The target was a bacterial CoA-binding domain-containing protein, and the starting design was a nanobody (VHH).

Target sequence: MQTETSSFIAILGISDNEDRYSYKAYKKLLENGYKNLIGITPKNISLPAIETVKTLAEIKKPIHTLTIYLSHDKLDDLTESIIKLSPKRIIFNPGTENEKLIKKVTSHNIEIIRGCTLVLLSTDQF

Starting design: EVQLVESGGGLVQAGGSLRLSCAASGFTDGPYFDGWYRQAPGKQRVVVASIFINGFTVYANSVKGRFTISRDNAKNTVYLQMNSLKPEDTAVYYCARITFPSDGEYDSWGQGTQVTVSS

Predicted starting complex, target first:
Amino acid sequence: MQTETSSFIAILGISDNEDRYSYKAYKKLLENGYKNLIGITPKNISLPAIETVKTLAEIKKPIHTLTIYLSHDKLDDLTESIIKLSPKRIIFNPGTENEKLIKKVTSHNIEIIRGCTLVLLSTDQF
Amino acid sequence: EVQLVESGGGLVQAGGSLRLSCAASGFTDGPYFDGWYRQAPGKQRVVVASIFINGFTVYANSVKGRFTISRDNAKNTVYLQMNSLKPEDTAVYYCARITFPSDGEYDSWGQGTQVTVSS
């Protein structure tokens, strides 16, 4: 079942570099009708149609899907914040799989996908 | 750089089957997934199926239940078994490896193999 387009989608590691998969995912999400997008990056960037924040703690909306574009080694310090965010689903894109985090979020009944957000969107499996 | 070579395309009647192969050689720097894509005349190239770490697979709705992607790690080869073929499956089929090195993302593509399904 596809995620409703009214759902809030968070992109951890959003980039304004068009060659990055996090940027491509943001564009594909908009193309697929997902308008409630929140990007997380420590950088000062500005992109159309997506709110950006510097930390997960700044997110005040209930997040359906958190899609991760940070390398696995950068996720250790974010485990508590991700648990507090409590999304229904986390997508671990290639290179972002952190096994300690995966074990922890699974124990909190958060769905895990080891895949690619772009592929899920392109195949209507998001 | 990885090199990808597709084979197994051809002409087949509707309802028939084909098995495509994608032999990979060379070095892949970083995490990756493999996929099959297709491009019908005058259309954009679209994903058909992907295979990820631990064998997780994703399929386009139009092929789900008819096509199966698989990998033989010993042969460094990815397969697409295509059953119950329809004329709308006619396309050039490409395999791709999408790689995520630390300094960017890139993809590598094969040259493509023609699949033609006649009614």

Residues were numbered sequentially along each chain, without an antibody scheme. Every structure, and every gain, loss or neutral effect described here, was computed rather than measured.

In the starting model, P31 of CDR1 lay against target P94 and G95, and binder F33 against target P94, C116 and V119. In CDR2, F52 covered target G115, C116 and V119, while F56 met target I113. Binder V58 rested on target V119, L120, T123 and Q125, and the backbone of binder Y59 hydrogen-bonded to that glutamine. Framework V47 touched target S122.

From CDR3, I98 and F100 pressed against target Y21, with F100 also reaching target P94. Binder E105 lay along target R20 and Y21, forming a salt bridge with the arginine and a hydrogen bond to the tyrosine's backbone.

## Step 1: N54L

The CDR2 mutation N54L scored far below the starting design. N54 had only grazed target R114, yet with leucine the complex could not be modelled reliably. Such a light contact did not explain the size of the drop, though the loop may have needed asparagine's polarity or its ease in forming turns.

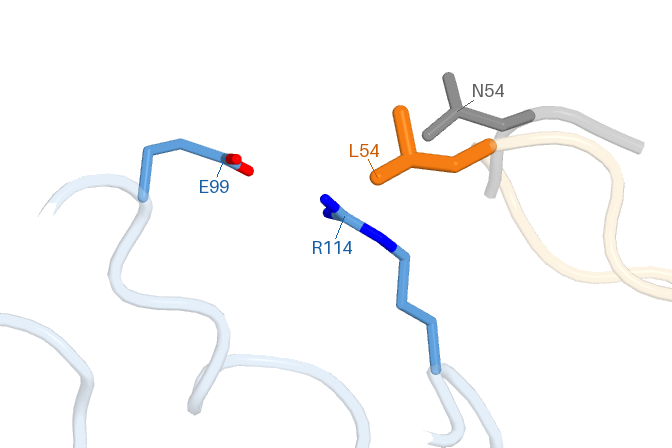
Binder N54L with target E99 and R114; close-ups show the old side chain in gray, the new one in orange and target residues in blue. Here and below, any dashes link polar atoms that lie close in one sampled model; a bond that most other predictions lack is treated as absent in the text.

## Step 2: F52M

For F52M, also in CDR2, the predicted effect was negative. The phenylalanine had covered target G115, C116 and V119, and the methionine variant had no dependable placement. Methionine is also hydrophobic, which suggested that the flat, rigid shape of the ring mattered.

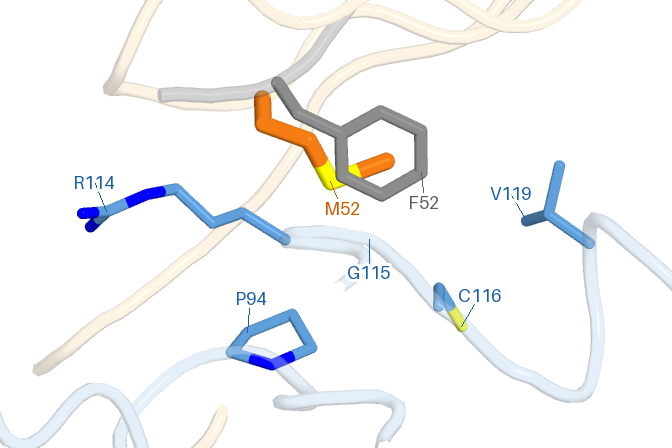
Binder F52M with target P94, R114, G115, C116 and V119.

## Step 3: F52D

F52D was strongly disfavored by the calculation. It removed the ring from target G115, C116 and V119, and no convincing binding arrangement emerged. A short, charged side chain was probably costly to bury on this largely nonpolar patch.

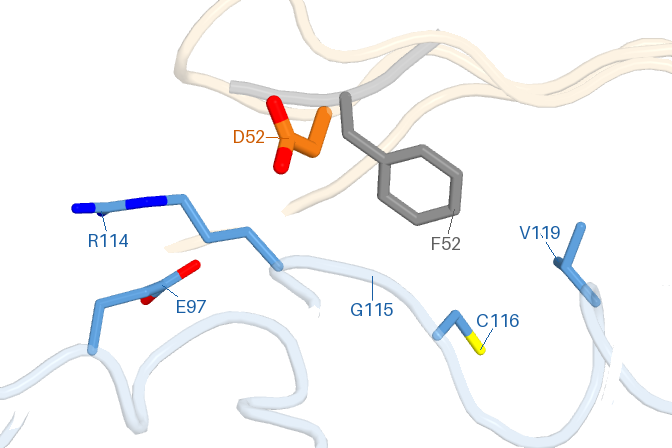
Binder F52D with target E97, R114, G115, C116 and V119.

## Step 4: I53D

I53D in CDR2 scored about level with the starting design and was not kept. I53 had made no lasting target contact, whereas D53 sat near the like charge of target E97. Binder K64 gained a hydrogen bond to target Q125 as binder Y59 lost its own, and binder P31 lost contact with target P94. These changes may have roughly cancelled.

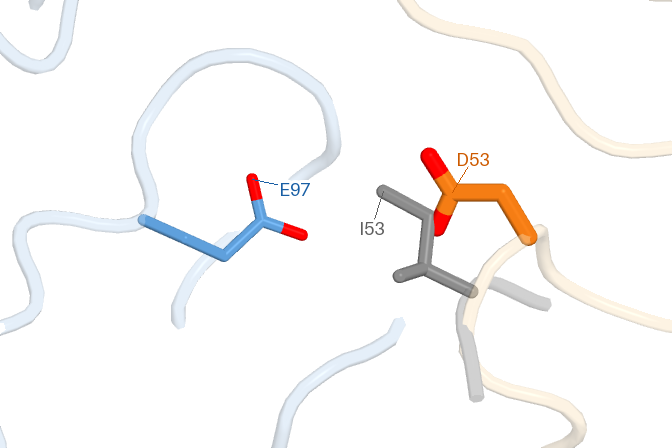
Binder I53D with target E97.

## Step 5: F100I

With F100I in CDR3, predicted affinity was much lower than for the starting design. F100 had spanned target Y21 and P94, and with isoleucine the binder's position became uncertain. The shorter, branched side chain probably could not bridge the two rings.

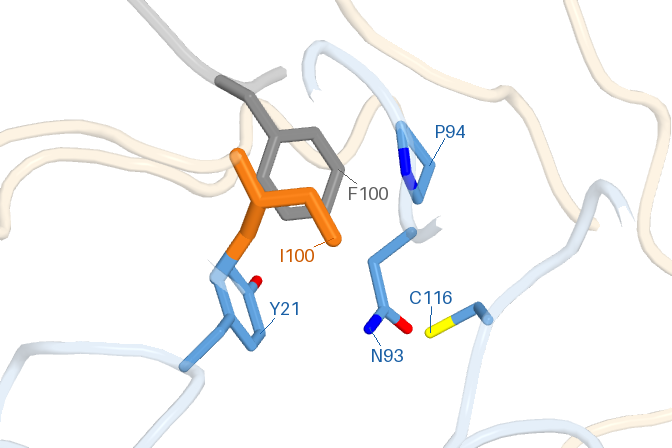
Binder F100I with target Y21, N93, P94 and C116.

## Step 6: I53R

I53R scored above the starting design, and this variant became the best design so far. Neither isoleucine nor arginine held a steady contact with the target, so direct contacts did not explain the gain. Longer-range attraction to target E97 was possible, although the neutral result for aspartate argued against charge alone.

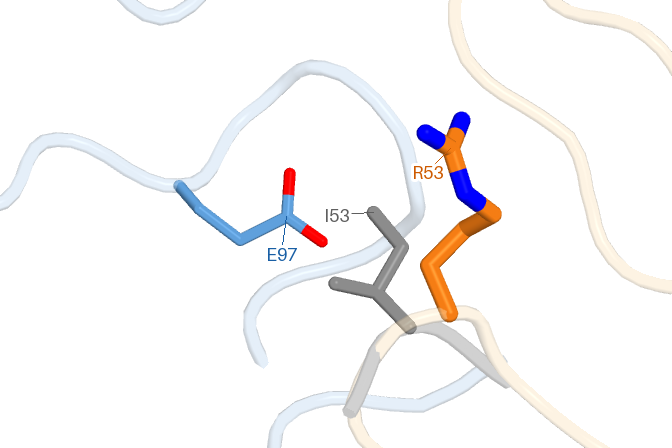
Binder I53R with target E97.

## Step 7: G104S

Added to the I53R design, G104S had a large negative predicted effect. This CDR3 glycine had merely brushed target R20, and the serine variant gave no trustworthy pose. The contacts left the cause open, but the loop may have relied on glycine's small size or backbone freedom to position the neighboring E105.

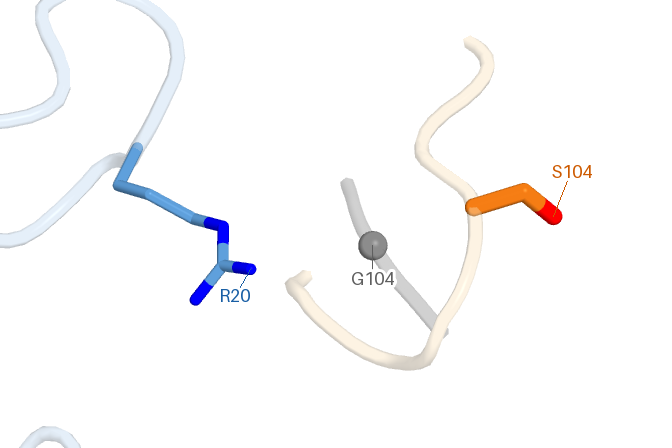
Binder G104S with target R20.

## Step 8: F52M

F52M, now made alongside R53, scored far below the best design so far. Once again, replacing the ring that lay on target G115, C116 and V119 left the complex poorly defined. The adjacent arginine evidently did not make methionine an adequate substitute.

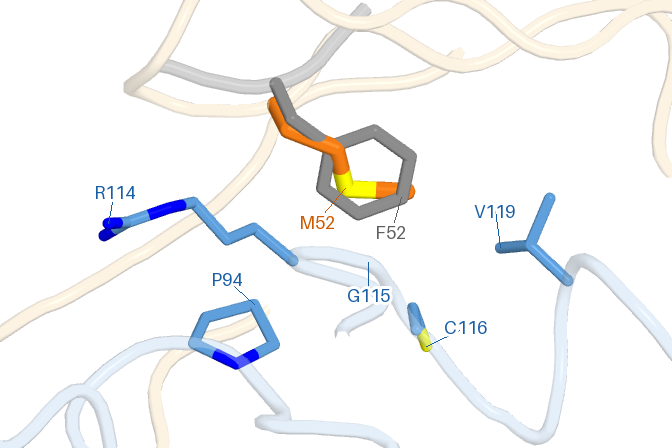
Binder F52M with target P94, R114, G115, C116 and V119.

## Step 9: E105N

The calculation strongly disfavored E105N in CDR3. Glutamate had supplied a salt bridge to target R20, a hydrogen bond to the backbone of target Y21 and packing against both. Asparagine kept no stable contact, probably because it lacked both the charge and the reach.

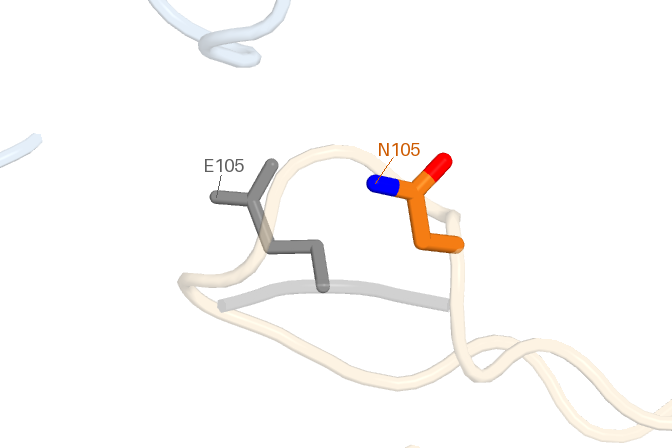
Binder E105N, with the old binder laid onto the new pose and no target residue near enough to draw.

## Step 10: P101G

Predicted affinity was higher with P101G in CDR3, which joined I53R in the best design so far. Neither proline nor glycine engaged the target consistently, so the contacts offered no explanation. Removing proline's backbone constraint may have let the loop settle more comfortably around binder F100.

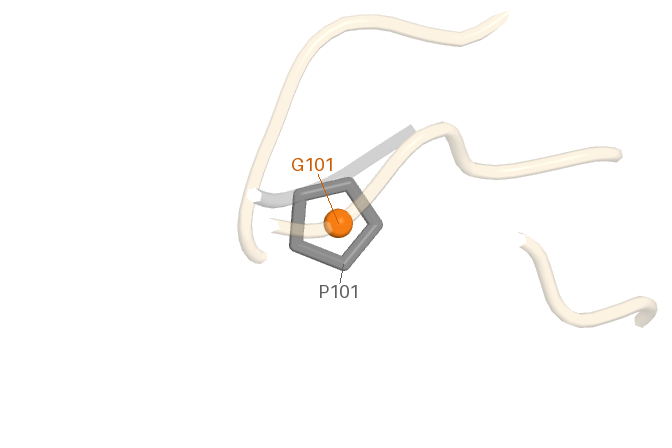
Binder P101G, with no target residue near enough to draw.

## Step 11: F52Y

F52Y scored far below the design carrying I53R and P101G. Tyrosine stayed on target G115 and C116, reached target P94 and hydrogen-bonded to the C116 backbone, but gave up target V119. Elsewhere, binder F56 gained target R114, binder P31 lost target P94, and binder V58 lost target Q125. The added hydroxyl seemed to shift the fit at a cost that its hydrogen bond did not repay.

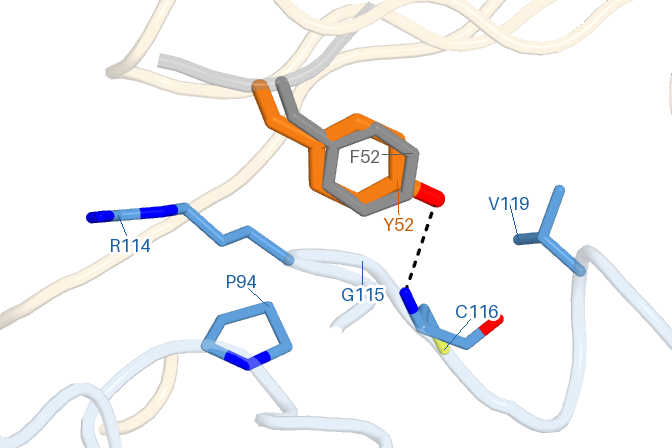
Binder F52Y with target P94, R114, G115, C116 and V119.

## Step 12: F100V

The predicted effect of F100V was negative. Valine retained the contact with target P94 but not the one with target Y21, and binder P31 also came away from P94. As with isoleucine, a branched aliphatic side chain appeared too short to do the work of the ring.

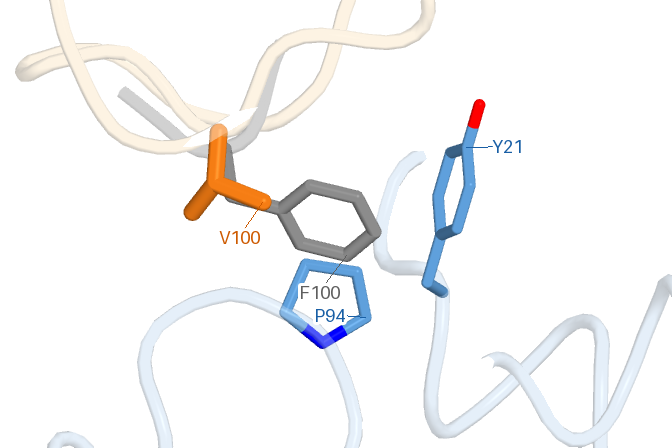
Binder F100V with target Y21 and P94.

## Step 13: D107E

D107E in CDR3 was favored by the calculation and was carried forward with I53R and P101G. Aspartate had scarcely reached target Y21, whereas glutamate hydrogen-bonded to it. Since the charge was unchanged, the gain likely came from the extra methylene bringing the carboxylate into range.

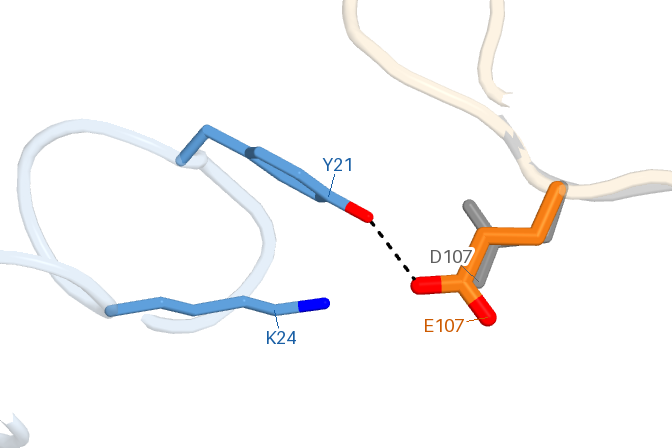
Binder D107E with target Y21 and K24.

## Step 14: F52D

When F52D was made in the triple mutant, predicted affinity was much lower. The packing on target G115, C116 and V119 gave way to a carboxylate near negatively charged target E97. Binder F56 replaced binder N54 against target R114, binder V58 lost target Q125, and binder E107 gained a salt bridge with target K24. The new contacts apparently could not offset the missing ring and the likely repulsion.

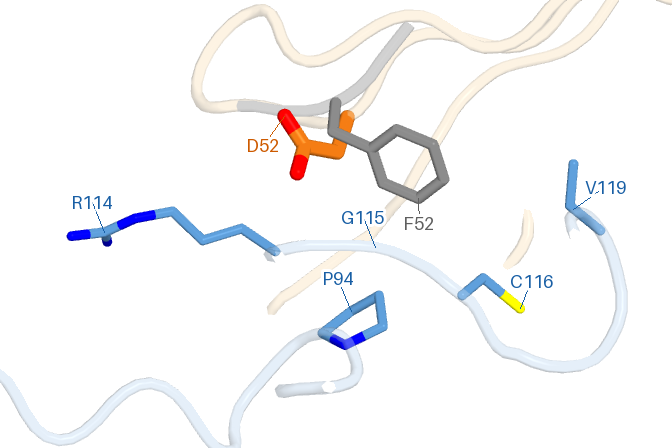
Binder F52D with target P94, R114, G115, C116 and V119.

## Step 15: E105Y

E105Y scored far below the best design so far. Tyrosine lay against target Y21 and K24 and hydrogen-bonded to the lysine. However, the salt bridge to target R20 and the hydrogen bond to the Y21 backbone disappeared, as did the bond from binder E107 to Y21. Together with E105N, this suggested that the site needed a well-placed carboxylate.

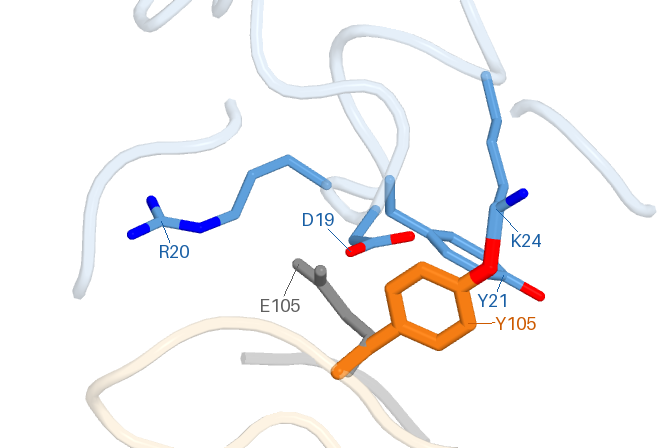
Binder E105Y with target D19, R20, Y21 and K24.

## The final design

The best design overall carried I53R, P101G and D107E. It scored far above the starting design, and its interface was predicted with confidence.

Final design: EVQLVESGGGLVQAGGSLRLSCAASGFTDGPYFDGWYRQAPGKQRVVVASIFRNGFTVYANSVKGRFTISRDNAKNTVYLQMNSLKPEDTAVYYCARITFGSDGEYESWGQGTQVTVSS

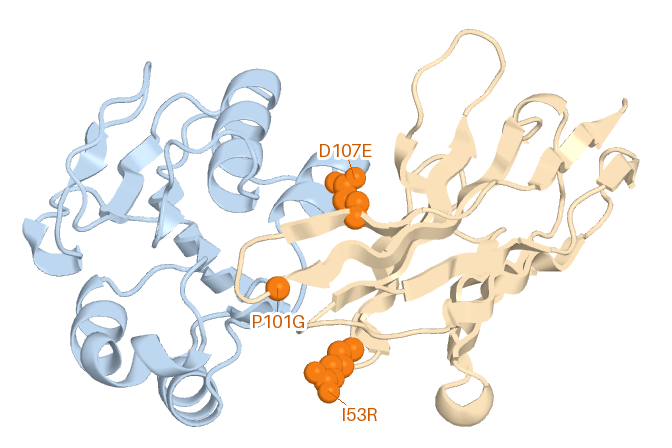
The whole final complex, with the target in pale blue, the binder in pale orange and side chains that differ from the start as orange spheres.

## What the predictions favored

The predictions favored a nonpolar center, with binder F33 and F52 covering the target patch of P94, G115, C116 and V119, and binder F100 spanning target P94 and Y21. Phenylalanine was preferred over methionine, aspartate and tyrosine at binder position 52, and over isoleucine and valine at 100. Binder P31, V47, F56, V58 and I98 extended the packing, and framework N61 and K64 hydrogen-bonded to target Q125. Like F33, these were never mutated, so their preferences remained untested.

Beside that center, the calculation favored two binder glutamates: E105 for target R20 and the Y21 backbone, and E107 for a further hydrogen bond to Y21. Residues with little or no contact also mattered, with arginine preferred at binder position 53, asparagine at 54 and glycine at 101 and 104. By these predictions, the changes to avoid were N54L, G104S and giving up F52, F100 or the E105 carboxylate, even when the replacement offered a new hydrogen bond.